The target was an aspartate/glutamate racemase family protein from Chelonobacter oris.

Target sequence: MKTIGVIGGMSPESTALYYSKINRGVNLYLGKNHSADLLLHSVDFETIVELQKNGEWVQAGQLLAQSAVMLEKMGADGLLLAA

Starting nanobody, numbered sequentially along the chain: QVQLVESGGGLVQAGGSLRLSCAVSGRTSSISSMGWFRQAPGKEREFVAGIYLRFGLTYVADSAKGRFTISRDNAKNSVYLQMDSLKPEDTALYYCAAITPRGIIFQRDADAYAYWGQGTQVTVSS

The two are predicted to dock like this:
């Protein structure tokens, strides 16, 4: 099974749902006690909220890009934005 | 509902450059990310480069890092692969591909891509 990267925290509550759904999906596919090999970077939601509130979409993208680079370097084979 | 058409392939000498284009039409707003894959004879398709369209984030496979660049032109609904310093081992059929589920930033697995072009041949002579 491949390593799944997730950028979350936007919101923390929605990210928890993604986590549950990803693991349920992997378990349904593979059975037994299989779960996802998963890397999560949960960003500080307020940071994103302030950037969006101020219309700073380029800066929001750059923040998420830093998370994406980190997760790819840690071995993620695919990356999901949980928003 | 998405159509992809590659162009720009051809024969080039080692050390040369090519720019591949992927024209995208149909429900283009549904596309999360685009990728370039390549397939040499007798081998499986391999990921070359990808772009997350919302923020323009790009990823290039290790074998192509420093040599290939993926980019886009939103006005032309096109994605490009600039290939520099080409080597004979870059010879392959090159495909562009699209992922539609929202939020997919990056994916190396060809099986995740819903839409594919017909491919354009790149041949690098020594």
């Amino acid at each position: 099974m491949k390593t799944i990267g997730v950028i979350g925290g936007m919101s923390p509550e929605s990210t928890a749902l993604y986590y549950s759904k990803i693991n349920r999906g992997v378990n349904l596919y593979l059975g037994k006690n299989h779960s996802a090999d998963l890397l999560l970077h949960s960003v500080d939601f307020e940071t994103i909220v302030e950037l969006q509130k101020n219309g700073e979409w380029v800066q929001a993208g750059q923040l998420l890009a830093q998370s994406a680079v980190m997760l790819e370097k840690m071995g993620a084979d695919g990356l999901l934005l949980a928003a | 509902q998405v159509q992809l058409v590659e162009s720009g392939g051809g024969l080039v000498q080692a050390g040369g450059s090519l720019r591949l284009s992927c024209a995208v039409s149909g429900r283009t707003s549904s596309i999360s990310s685009m990728g370039w894959f390549r397939q040499a004879p007798g081998k499986e398709r391999e990921f070359v480069a990808g772009i997350y369209l919302r923020f323009g984030l790009t990823y290039v496979a290790d074998s192509a890092k420093g040599r290939f660049t993926i980019s886009r032109d939103n006005a032309k609904n096109s994605v490009y692969l600039q290939m520099d310093s080409l080597k004979p081992e870059d010879t392959a059929l090159y495909y562009c591909a699209a992922i539609t589920p929202r939020g997919i930033i990056f994916q190396r697995d060809a099986d995740a891509y819903a839409y594919w072009g017909q491919g354009t041949q790149v041949t690098v002579s020594s």

All structures and binding effects described here were computed rather than measured.

## Mutant 1: I105K

Following I105K in the binder's CDR3, the complex was predicted to be less stable than with the starting design. I105 had lain against target strand residues L79 and L81, its backbone hydrogen-bonded to that of L79. With lysine, the binder could not be placed reliably, probably because a charge suited these leucines poorly. The starting sequence remained the working design.

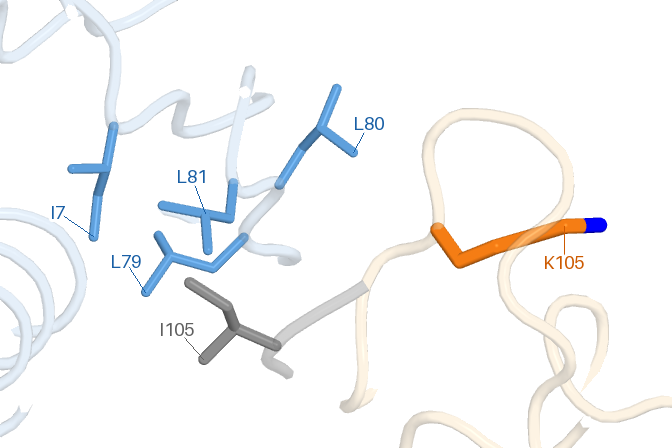
I105K overlaid on the earlier pose, with the old side chain gray, the new one orange and target I7, L79, L80 and L81 blue. Dashes in these pictures mark polar contacts in a single prediction; only those that persist from model to model count as bonds in the text.

## Mutant 2: G103K+R108Y

Following G103K+R108Y, the complex showed greatly impaired predicted binding, and both mutations were dropped. In CDR3, G103 had made a backbone hydrogen bond with target L81, while R108 had formed salt bridges with target E72 and D77 and hydrogen bonds to the backbone of A76 and D77. No dependable pose emerged. Crowding at 103 or loss of charge at 108 could have been responsible.

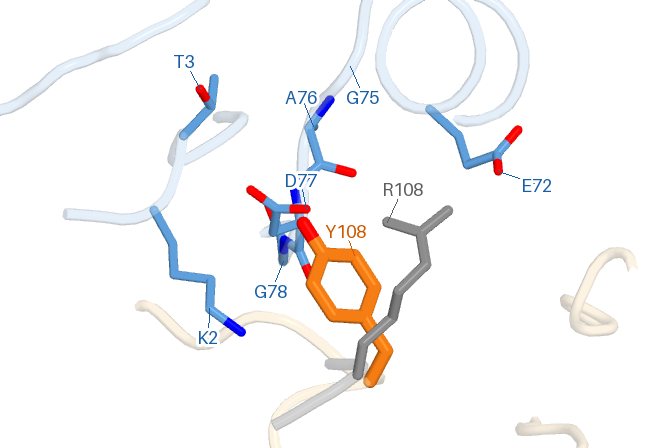
R108Y overlaid on the earlier pose, near target K2, T3, E72 and G75 through G78.

## Mutant 3: F55Y

What F55Y produced was essentially unaltered predicted binding. In CDR2, F55 had rested against L64 on the target helix, and tyrosine kept that contact while also reaching target G61. The added hydroxyl brought no evident benefit, so phenylalanine stayed.

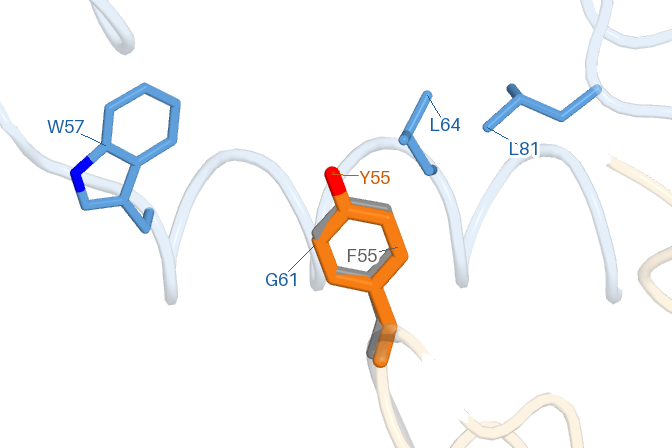
F55Y beside target W57, G61, L64 and L81.

## Mutant 4: L57I+R108K

Following L57I+R108K, the modelled complex was far more stable, and this mutant became the working design. In CDR2, L57 had touched target A65, whereas isoleucine covered both L64 and A65. K108 lay against target E72 and kept the E72 salt bridge and the D77 backbone bond, but gave up arginine's D77 salt bridge and A76 hydrogen bond. Binder Y59 also gained contact with E72. A closer fit along the helix may have outweighed the lost polar contacts, although neither mutation could be credited alone.

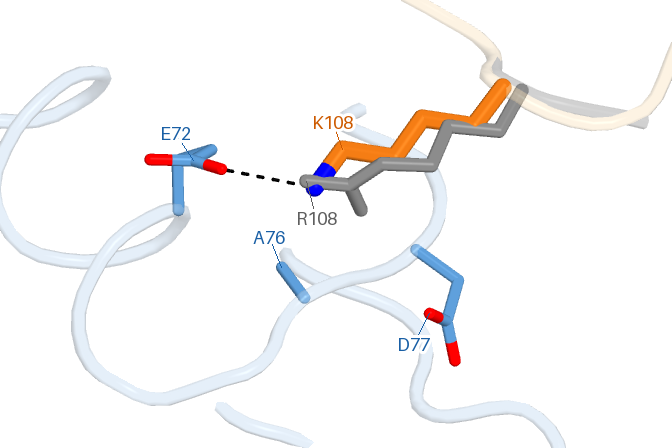
R108K beside target E72, A76 and D77.

## Mutant 5: Y59K

Following Y59K, predicted binding was severely impaired, and tyrosine was retained. This CDR2 residue had leaned on target helix residues A68 and E72. Lysine stayed against E72 and formed a salt bridge with it, but lost A68. Since binder K108 already paired with E72, another positive charge there may have cost more in lost hydration and repulsion than it returned.

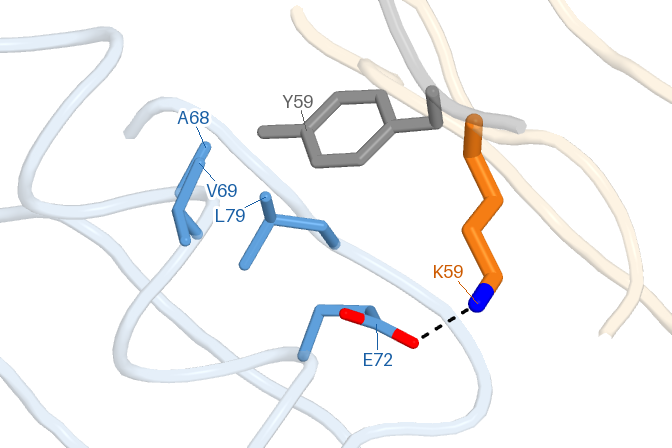
Y59K beside target A68, V69, E72 and L79.

## Mutant 6: Q107E

What Q107E yielded was about the same predicted affinity, so it was not carried forward. Q107 in CDR3 had only grazed target D77 and G78, while glutamate formed a salt bridge with target K2. Water competes for charged groups, which may explain why the new pair added so little.

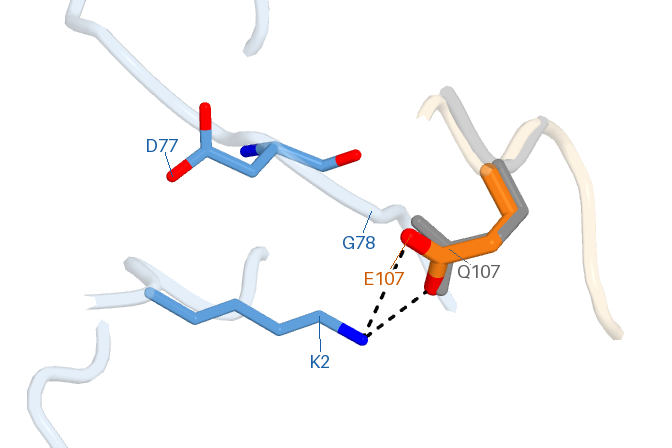
Q107E beside target K2, D77 and G78.

## Mutant 7: G103A

Following G103A, the computed complex was less stable, and glycine stayed. Alanine preserved the backbone hydrogen bond with target L81, and binder I105 even gained contact with target L80, so the contacts did not explain the loss. Glycine may have allowed a backbone shape or close approach that a side chain made costly.

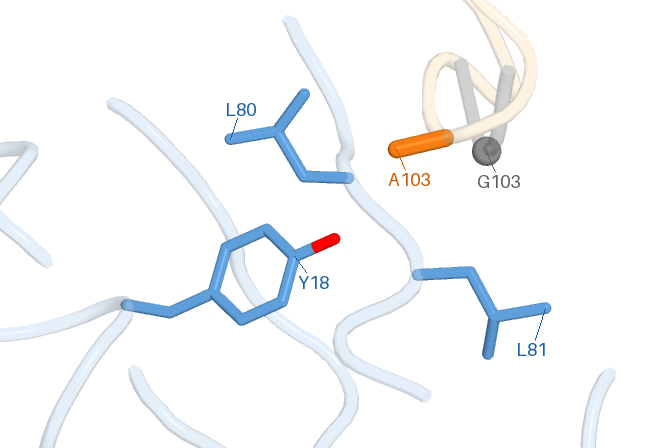
G103A beside target Y18, L80 and L81.

## Mutant 8: F55L+Q107E

Following F55L+Q107E, the complex showed practically unchanged predicted binding, and neither mutation was kept. In the working design F55 touched target G61 and L64, of which leucine held only L64. E107 again replaced glancing contact with target D77 and G78 by a salt bridge to K2. Because Q107E alone had been neutral, the aromatic ring at 55 appeared dispensable.

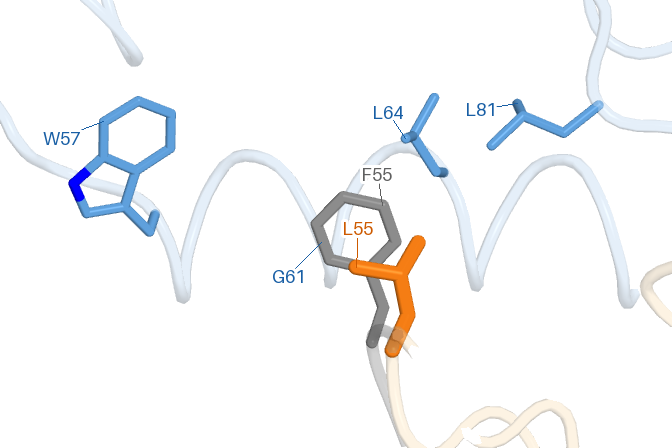
F55L beside target W57, G61, L64 and L81.

## Mutant 9: K108Q

What K108Q produced was much weaker predicted binding, so lysine remained. K108 had lain along target E72, pairing with its charge, and had bonded to D77 through the backbone. The glutamine mutant gave no trustworthy pose. Glutamine could in principle make the same backbone bond, which pointed to the positive charge as the important feature beside these acidic residues.

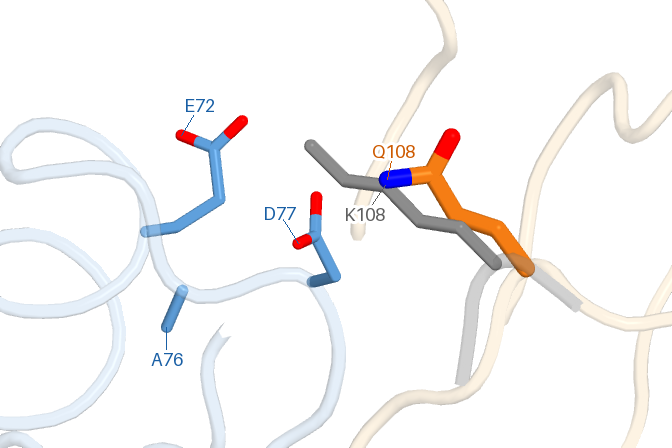
K108Q beside target E72, A76 and D77.

## Mutant 10: F55K+Y59R

Following F55K+Y59R, the complex was predicted to be far less stable, and the pair was discarded. K55 only brushed target L64, where phenylalanine had contacted G61 and L64. R59 exchanged tyrosine's packing against target A68 and E72 for a salt bridge with E72. The result echoed Y59K and suggested that a cation was unwelcome at 59, though lost nonpolar contact at 55 may also have contributed.

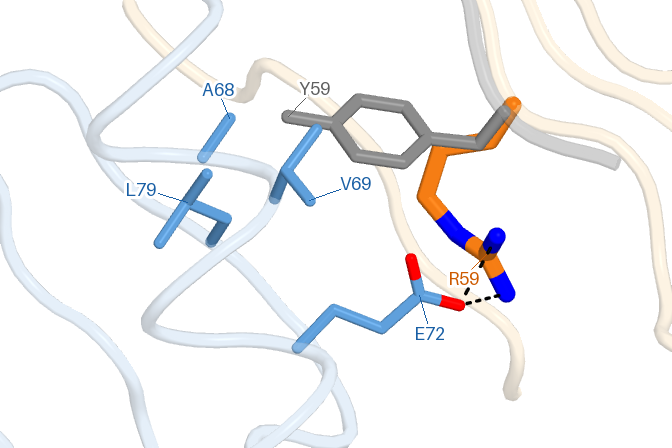
Y59R beside target A68, V69, E72 and L79.

## Mutant 11: R54K

Following R54K, modelled binding was effectively unchanged, and arginine was left in place. R54 in CDR2 had made only marginal contact with target L81, and lysine had no persistent partner on the target. The swap preserved the charge at a position that seemed peripheral.

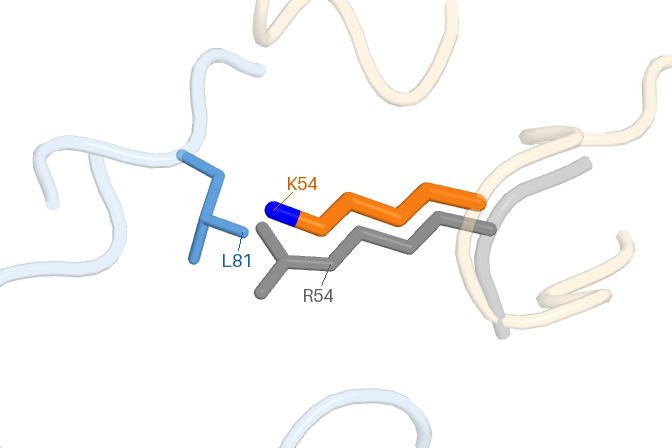
R54K beside target L81.

## Mutant 12: I57W

What I57W produced was tighter predicted binding, and it entered the working design. Isoleucine had covered target L64 and A65, and tryptophan extended that coverage to A68, a turn further along the helix. The small alanine side chains probably left room for a broad ring to lie against them. The gain came even though binder F55 lost contact with target G61 and L64, and binder Y59 no longer sat firmly against E72.

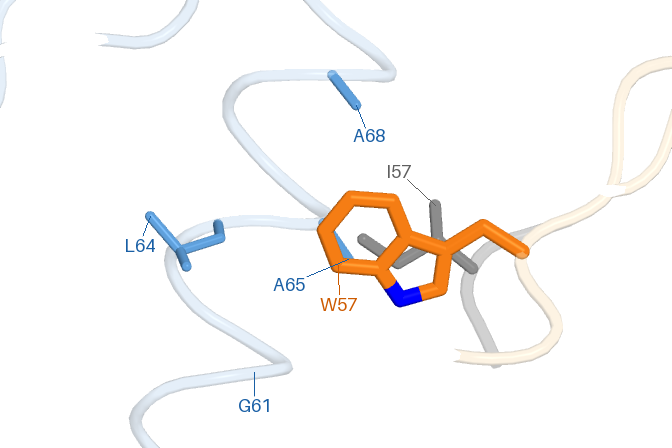
I57W beside target G61, L64, A65 and A68.

## Mutant 13: F106I

Following F106I, the modelled complex was much less stable, and phenylalanine was kept. F106 in CDR3 had spanned the target's helix, loop and strand, contacting E72, A76, D77, G78 and L79, with a backbone hydrogen bond to L79. With isoleucine, no convincing binding arrangement was found. The shorter, branched side chain presumably could not fill the space occupied by the flat ring.

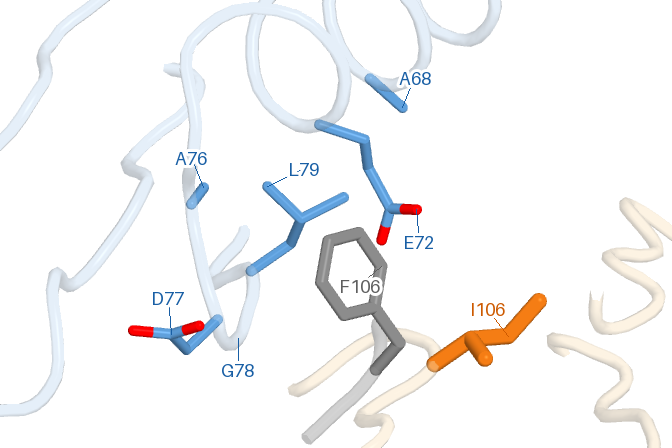
F106I beside target A68, E72 and A76 through L79.

## Mutant 14: Q107E

Following Q107E, now in the binder carrying W57, the complex again showed little change in predicted binding. Glutamine's faint contact with target D77 and G78 gave way to the salt bridge with target K2, while binder D109 lost its own contact with K2. One acidic residue may simply have displaced another, and the mutation was not adopted.

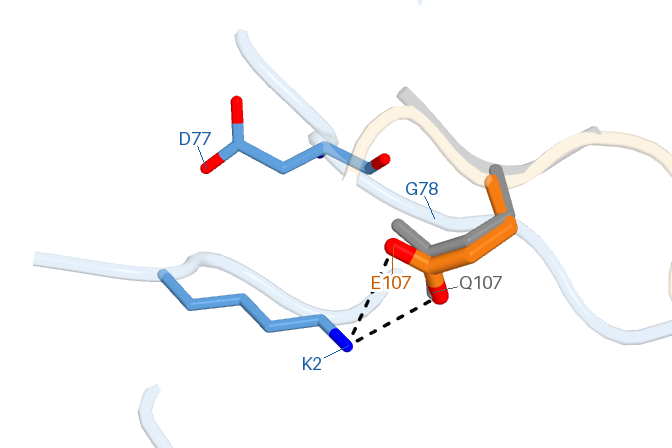
Q107E with target K2, D77 and G78.

## Mutant 15: I104V

What I104V gave was nearly unaltered computed affinity, so isoleucine stayed. Both side chains at this CDR3 position merely skimmed target L79 and L80. Side chains alternate direction along an extended backbone, so 104 probably faced away from the surface that binder I105 engaged.

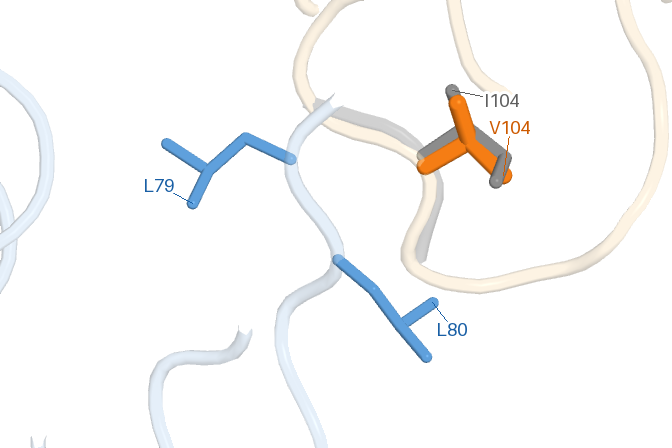
I104V beside target L79 and L80.

## Mutant 16: Y59T

Following Y59T, the complex was predicted to be more stable, and the mutation joined the working design. With binder W57 present, Y59 had been only loosely in touch with target A68, E72 and L79. Threonine settled directly against E72. A compact, uncharged side chain may have fitted better beside the bulky tryptophan, though it was never tested without it.

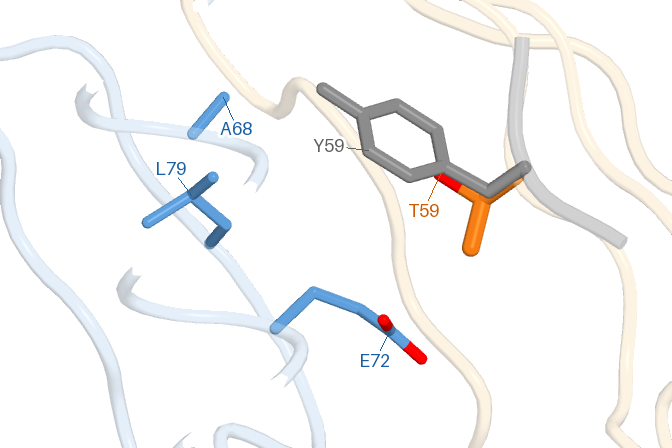
Y59T beside target A68, E72 and L79.

## The resulting design

The best design overall carried L57W+Y59T+R108K and was predicted to bind far better than the starting nanobody, with a confidently modelled interface.

Final sequence: QVQLVESGGGLVQAGGSLRLSCAVSGRTSSISSMGWFRQAPGKEREFVAGIYLRFGWTTVADSAKGRFTISRDNAKNSVYLQMDSLKPEDTALYYCAAITPRGIIFQKDADAYAYWGQGTQVTVSS

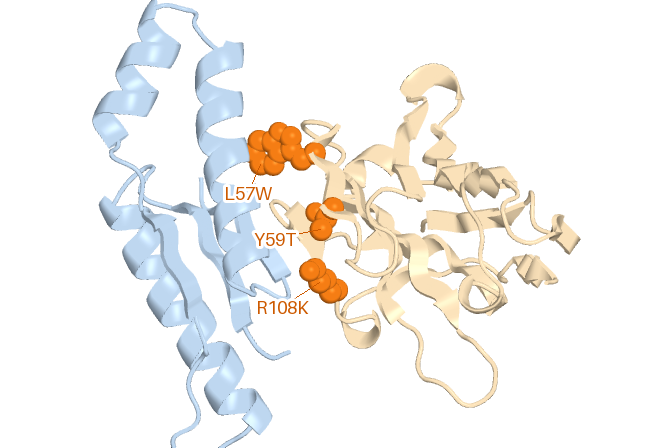
The whole final complex, with the target pale blue, the binder pale orange and the side chains that differ from the start as orange spheres.

## What the predictions favored

The predictions favored a CDR3 that ran along the target's strand and adjoining loop, with backbone hydrogen bonds from binder G103 to target L81, from I105 and F106 to L79, and from K108 to D77. This segment did best with glycine at 103, a hydrophobic side chain at 105, an aromatic ring at 106 and a positive charge at 108 facing target E72. Against the target helix, CDR2 did best with a large aromatic residue at 57 covering L64, A65 and A68, accompanied by a small, neutral threonine at 59.

They argued against enlarging binder residue 103, placing a positive charge at 59 or 105, replacing the ring at 106 with a branched chain, or neutralizing 108. Conservative changes at 54, 55 and 104 made little difference. New salt bridges were a poor guide to predicted affinity: the one from binder 107 to target K2 brought no gain, and those from 59 to E72 accompanied large losses.